# Mutating a minibinder against a bacterial peroxiredoxin

The target is a bacterial thioredoxin-dependent peroxiredoxin.

Target sequence: MPATTLVDGEGKTIELREKIGRPLVVYFYPKDDTFGCTKEACTFRDHYEDFLGAGADVIGVSRDDAESHAKFKAQNRLPFMLLTDPGGKVANAWNVKGPLGLPGRVTFVFDKAGVLRHKFESAIRFGKHVEEALEMVKKLARG

Starting binder, a 72-residue minibinder: SIAELERQLAEVELEGEYDNDPESQAERREFLREARELLASGEPEAIRDVREELPPFRRYLAERRRRRAAAQ

Co-folded model of the target and the binder:
Amino acid sequence: MPATTLVDGEGKTIELREKIGRPLVVYFYPKDDTFGCTKEACTFRDHYEDFLGAGADVIGVSRDDAESHAKFKAQNRLPFMLLTDPGGKVANAWNVKGPLGLPGRVTFVFDKAGVLRHKFESAIRFGKHVEEALEMVKKLARG
Amino acid sequence: SIAELERQLAEVELEGEYDNDPESQAERREFLREARELLASGEPEAIRDVREELPPFRRYLAERRRRRAAAQ
């Protein structure tokens, strides 16, 4: 897992490598409150208990600020963290590129040792993003 | 059917000729590109995903256009 500098809703710097010790689903999306981003987030929400049951957590990442994330979470009842990637530095470092200088739609799954085990990119297959991530974390839970 | 979905994708493309919102156009372009690739694959799961996502995507685009027109 590469080094990261992400920002939470309170302005605190978050380093994802400090979350090593459990499987982690990190998904990048272009922008809050757009068609695909809402569909994907709600699908992760609908399966969040399954991720927790498999010992994993889910984190969403975009360039949107904390105020936008707070509104997006409240409007869609999202139970997981949304982190800000200032200037798109992490997305660029992870080679996540999309149109108009925004990040693409990519889901990464890391195991408890911080090793990347799954990566999926699709602009429209929102269910597959979630289904494959969940399948991978369940596989990791079995050993 | 695949032919019906391809016809609907062509309709979405033509609707883009009258849409001057850069964000909507970027979303339309990405959707069309991937949807066509998925249909060409012939895989039932891929075709199902296009079939399920196309109607709500079209409604979203229409709603955005309507909101922009109302803001004038």

All structures and effects on binding here come from comparing computed models, and none is measured.

## F31Y/Y60F

Is the binder predicted to bind the target better with F31Y/Y60F?

Prediction: No, worse. In the binder's second helix, Y31 keeps phenylalanine's contact with target I124 and adds target F126. In the third helix, F60 still lies against target F35. Binder E27 also gains polar contacts with target T34 and R105, so the contacts do not explain the decline. The starting binder remains the parent sequence.

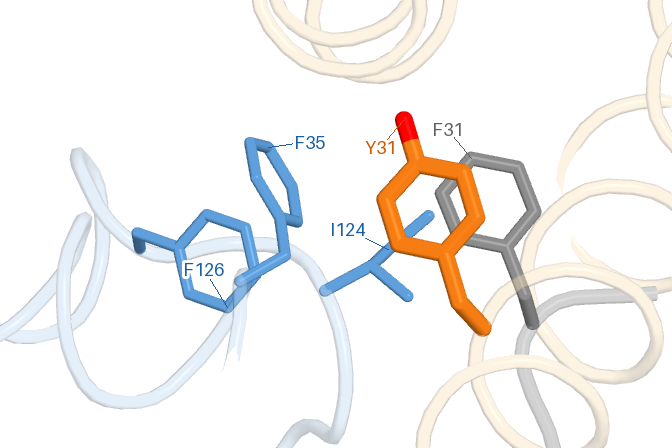
F31Y near target F35, I124 and F126, with the old side chain gray, the new one orange and target residues blue. The close-ups each come from a single predicted structure, whose polar contacts are dashed; the text goes by what most predictions agree on, which may be fewer bonds.

## E37R

Would E37R be a predicted gain or loss for binding?

Prediction: A gain. This second-helix glutamate has no lasting target contact, while arginine grazes target E121. A positive charge may suit that acidic neighbor better. Elsewhere, binder F31 picks up target F35 and binder E45 forms a salt bridge with target K128, although binder E34 loses a hydrogen bond to the backbone of target A123. This mutant becomes the parent sequence.

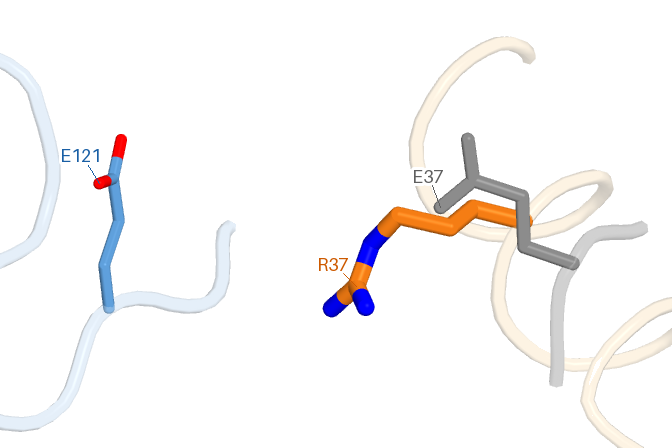
E37R beside target E121.

## E34G

Does the E34G mutant outperform the parent sequence in modelled binding?

Prediction: No, it underperforms. From the second helix, binder E34 hydrogen-bonds to target S122 and rests against target S122, A123 and I124. Glycine only skims the last two. Removing the side chain probably costs both polar anchoring and packing, and glycine can also loosen a helix. The mutation is dropped.

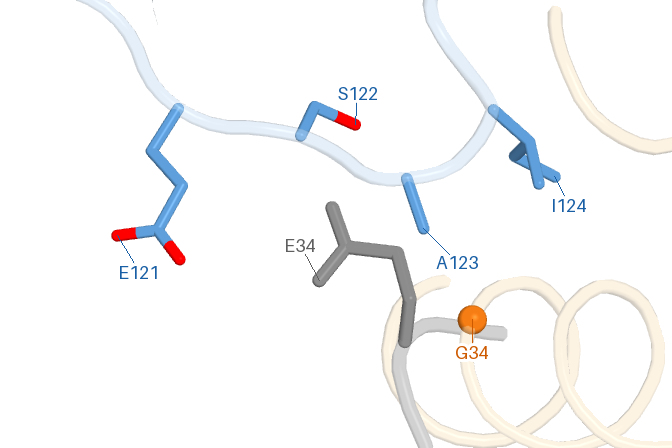
E34G with target E121, S122, A123 and I124.

## E27K

Does E27K damage predicted binding?

Prediction: It doesn't; binding holds about steady. Binder E27, in the second helix, only brushes target T34 and F35. Lysine brings a positive charge close to target R105, and binder Y60 loses its hydrogen bond to the backbone of target F35. Both look unfavorable, so the contacts leave this tolerance unexplained. The parent sequence stays.

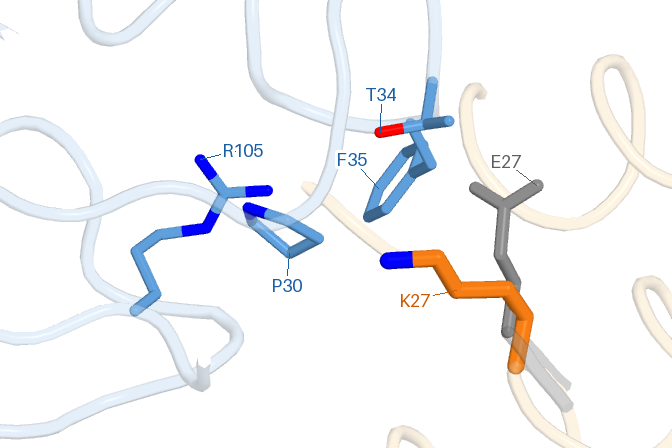
E27K among target P30, T34, F35 and R105.

## Y60F

Following Y60F alone, how does modelled binding compare with that of the parent sequence?

Prediction: It is far worse. Binder Y60 sits against target T34 and F35 and hydrogen-bonds to the F35 backbone. Phenylalanine keeps the packing but loses the bond, and binder E53 parts from target I124. The tyrosine hydroxyl appears to matter, though this bond cannot be the whole reason, since E27K loses it at no apparent cost. Y60 is retained.

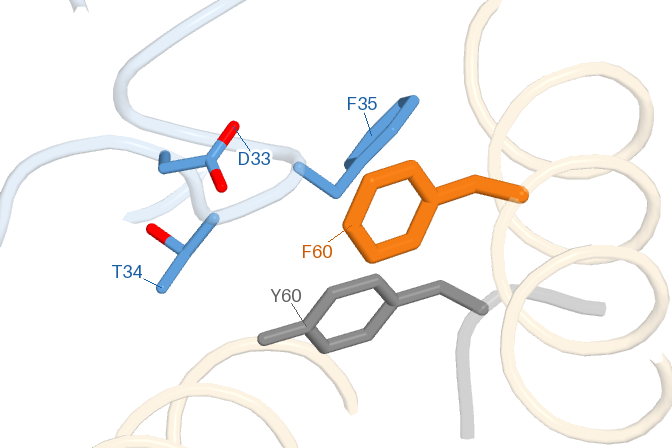
Y60F beside target D33, T34 and F35.

## E23L/E43L

Is the binder expected to bind better with E23L/E43L?

Prediction: No, about the same. Binder E23, in the second helix, trades a salt bridge with target K31 for a hydrophobic contact with target L100. Binder E43, in a loop, gives up a salt bridge with target R125, and leucine finds no regular partner there. These bridges may be worth little, or the new packing may offset their loss. Neither mutation is kept.

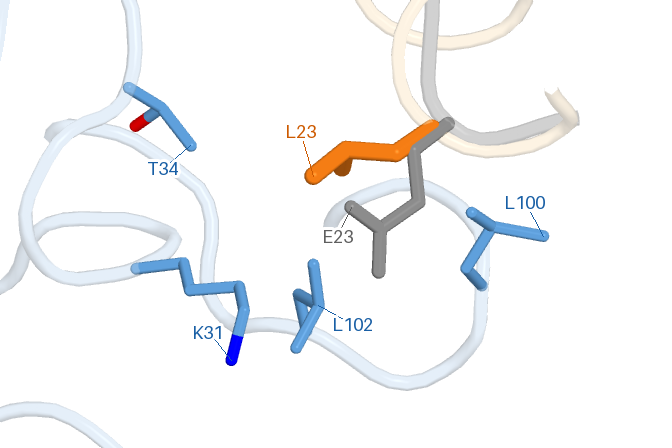
E23L with target K31, T34, L100 and L102.

## E27Y/Y60V

Would E27Y/Y60V be a gain or a loss for computed binding?

Prediction: A loss. Binder Y27 settles against target T34, which glutamate only grazes. Binder V60 still meets target F35 but gives up tyrosine's contact with T34 and its backbone hydrogen bond. Given Y60F, the missing tyrosine is a plausible cause, but the paired mutations leave that uncertain. The parent sequence is unchanged.

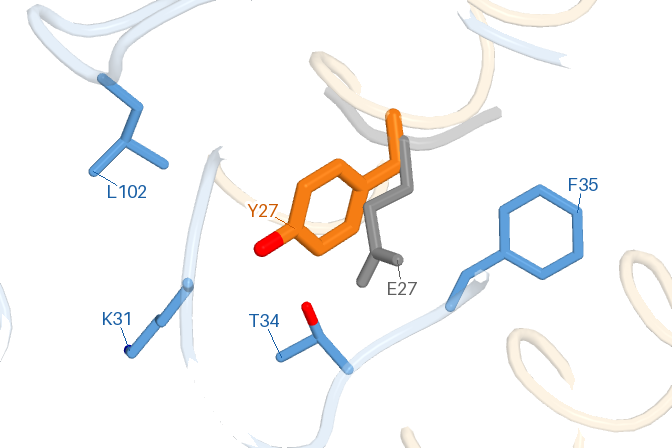
E27Y near target K31, T34, F35 and L102.

## P22K/E45W

Does the P22K/E45W mutant outperform the parent sequence in predicted binding?

Prediction: No, it underperforms by a wide margin. In the parent sequence, P22 in the second helix lightly touches target L100, and E45 in the third pairs with target K128. The mutant has no reliable bound arrangement, so its contacts cannot be read. Replacing proline could alter the helix, and tryptophan is bulky and cannot form the salt bridge, but neither effect is isolated. Both mutations are discarded.

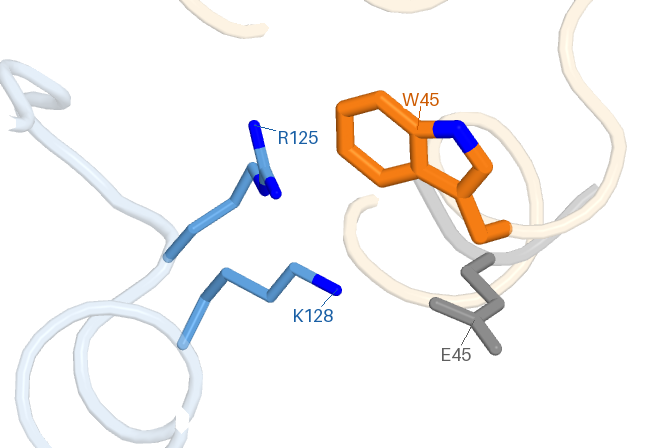
E45W near target R125 and K128.

## L38I/E53V

Does L38I/E53V harm modelled binding?

Prediction: It does; binding suffers. In the binder's second helix, L38 lies against target I124 and R125, while isoleucine keeps only R125. In the third, V53 retains target I124 and F126 and adds F35, but loses glutamate's packing and salt bridge with target K39. The lost contacts could explain the result, as could the weaker helix preference of these beta-branched residues. Neither mutation can be singled out, and neither is kept.

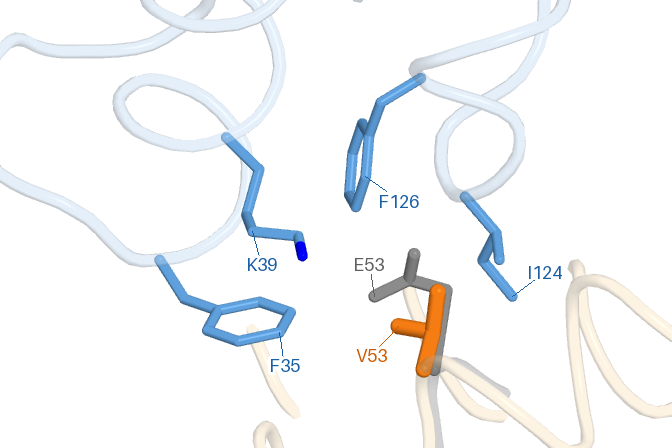
E53V among target F35, K39, I124 and F126.

## E27Q/E34D

Following E27Q/E34D, how does the binder's expected binding compare with that of the parent sequence?

Prediction: It binds better. Binder Q27 turns a glancing contact into packing against target T34 and a hydrogen bond to the backbone of target F35. Binder D34 keeps glutamate's contacts and adds hydrogen bonds to the backbones of target A123 and I124, despite sitting near the like charge of target E121.

Glutamine's amide can donate hydrogen bonds, which glutamate cannot, and the shorter aspartate may hold its carboxylate at a better distance from the backbone NH groups. Either mutation or both could be responsible. The pair joins E37R in the new parent sequence.

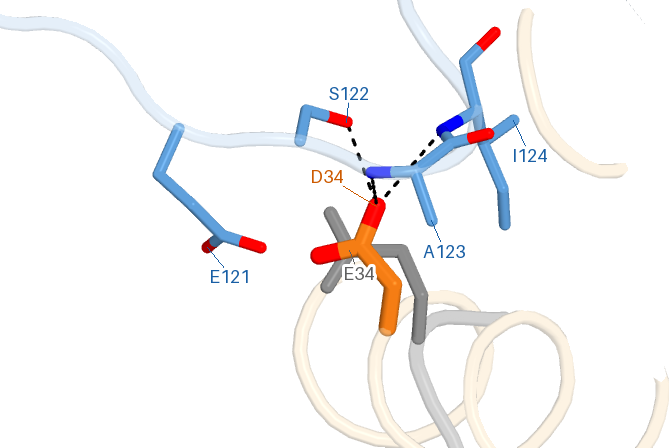
E34D beside target E121, S122, A123 and I124.

## Y18T

Is the binder predicted to bind better with Y18T?

Prediction: No, about the same. Position 18 lies in the binder's first helix, where neither tyrosine nor threonine holds a contact with the target. That probably explains why the ring is dispensable. The mutation is not carried forward.

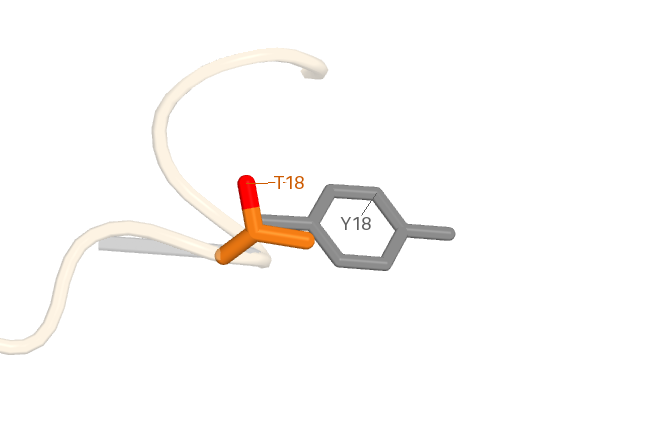
Y18T, with no target residue close enough to be drawn.

## Y18T/E30V

Would Y18T/E30V be a gain or a loss for modelled binding?

Prediction: Neither one. Binder T18 again has no lasting contact. In the second helix, V30 rests on target P99 as glutamate does, without placing a negative charge near target E121. Since Y18T alone is neutral, E30V appears roughly neutral too, suggesting that this repulsion costs little. The parent sequence stays.

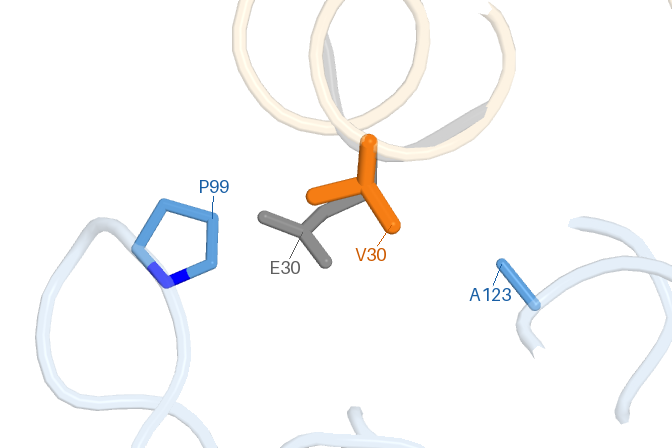
E30V near target P99 and A123.

## E45D

Does the E45D mutant outperform the parent sequence in computed binding?

Prediction: No, they perform alike. The shorter acid loses binder E45's salt bridge with target K128 and only skims target R125. The bridge therefore seems dispensable, and its loss alone is unlikely to explain the large drop with P22K/E45W. E45 is retained.

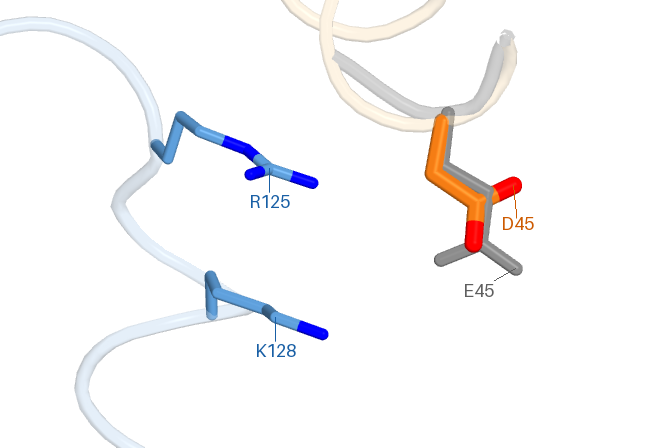
E45D near target R125 and K128.

## F57V

Does F57V damage expected binding?

Prediction: It does; binding suffers greatly. Binder F57, in the third helix, lies against target F35. Valine still reaches F35 and also meets target F126, but binder Q27 shifts and loses its hydrogen bond to the F35 backbone. The small, branched side chain probably cannot replace the ring's broad surface, and the binder may sit differently as a result. The mutation is dropped.

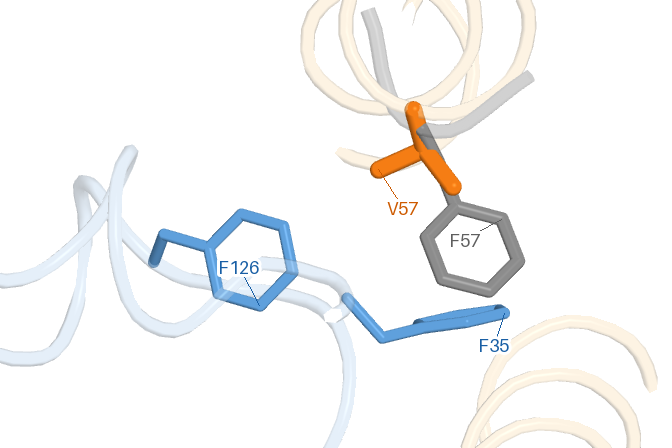
F57V with target F35 and F126, the old binder laid onto the new pose.

## L38F

Following L38F, how does predicted binding compare with that of the parent sequence?

Prediction: It is far worse. Binder L38 fits against target I124 and R125, but with phenylalanine the complex has no dependable pose, so no new contacts explain the result. Together with L38I/E53V, this hints that the site needs leucine's shape as well as its hydrophobicity. L38 stays.

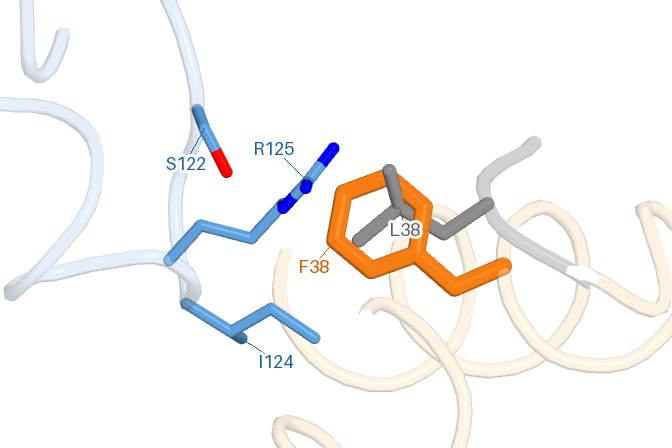
L38F near target S122, I124 and R125.

## R29A/F57Y

Is the binder expected to bind better with R29A/F57Y?

Prediction: No, worse. In the binder's second helix, alanine loses R29's faint contact with target P99. Binder Y57 still lies against target F35, but binder F31 loses touch with F35, and binder Q27 swaps its hydrogen bond to the F35 backbone for one to target T34. The added hydroxyl may disturb this cluster, though R29A could also contribute. Neither mutation is kept.

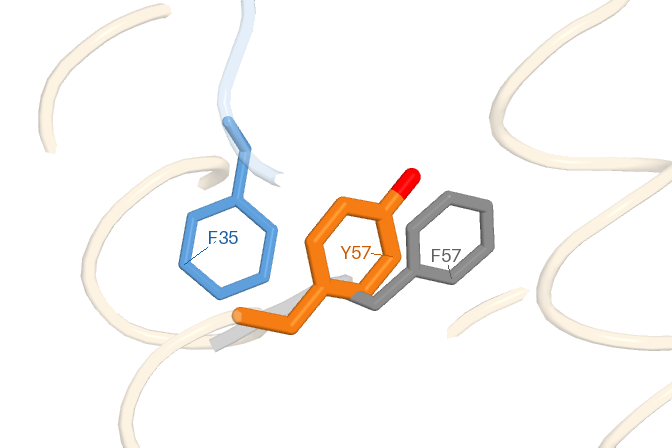
F57Y beside target F35.

## The resulting design

The best design carries E27Q/E34D/E37R. It is predicted to bind far better than the starting binder, and its interface is modelled with confidence.

Final sequence: SIAELERQLAEVELEGEYDNDPESQAQRREFLRDARRLLASGEPEAIRDVREELPPFRRYLAERRRRRAAAQ

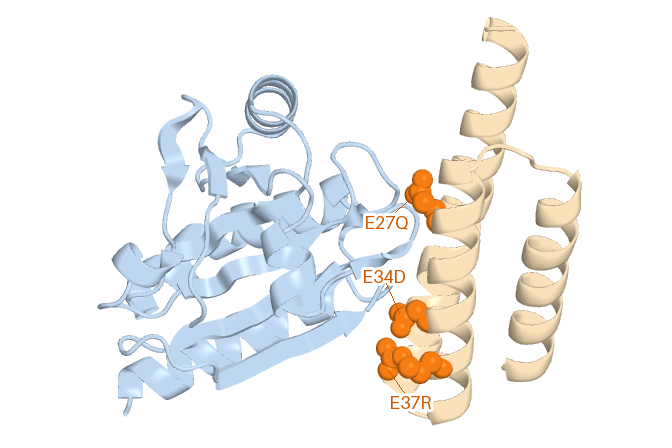
The whole final complex, with the target pale blue, the binder pale orange and the side chains that differ from the start as orange spheres.

## What this target wants from a binder

The predictions favor a binder whose second and third helices cover two patches. The first is the target loop bearing T34 and F35, where binder F31, P56, F57 and Y60 gather around the F35 ring. Phenylalanine at 57 and tyrosine at 60 are favored. Glutamine at 27 adds a backbone hydrogen bond, although lysine is tolerated there.

The second patch runs from target S122 to F126. It suits a hydrogen-bond acceptor at binder position 34, aspartate in the best design, with leucine at 38 against target I124 and R125. Arginine is preferred to glutamate at 37, near target E121, although binder R33 makes the salt bridge to E121 in the final model.

Around these patches, binder E53 pairs with target K39 and binder D49 with target R125, but neither is tested alone. Binder positions 18 and 30 look permissive, and the salt bridges from binder E23 and E45 appear optional.

The predictions argue against glycine at binder position 34, phenylalanine at 38, valine at 57 and phenylalanine at 60, and against the combination P22K/E45W. Around target F35 in particular, a side chain can keep its packing partners and still lower predicted binding.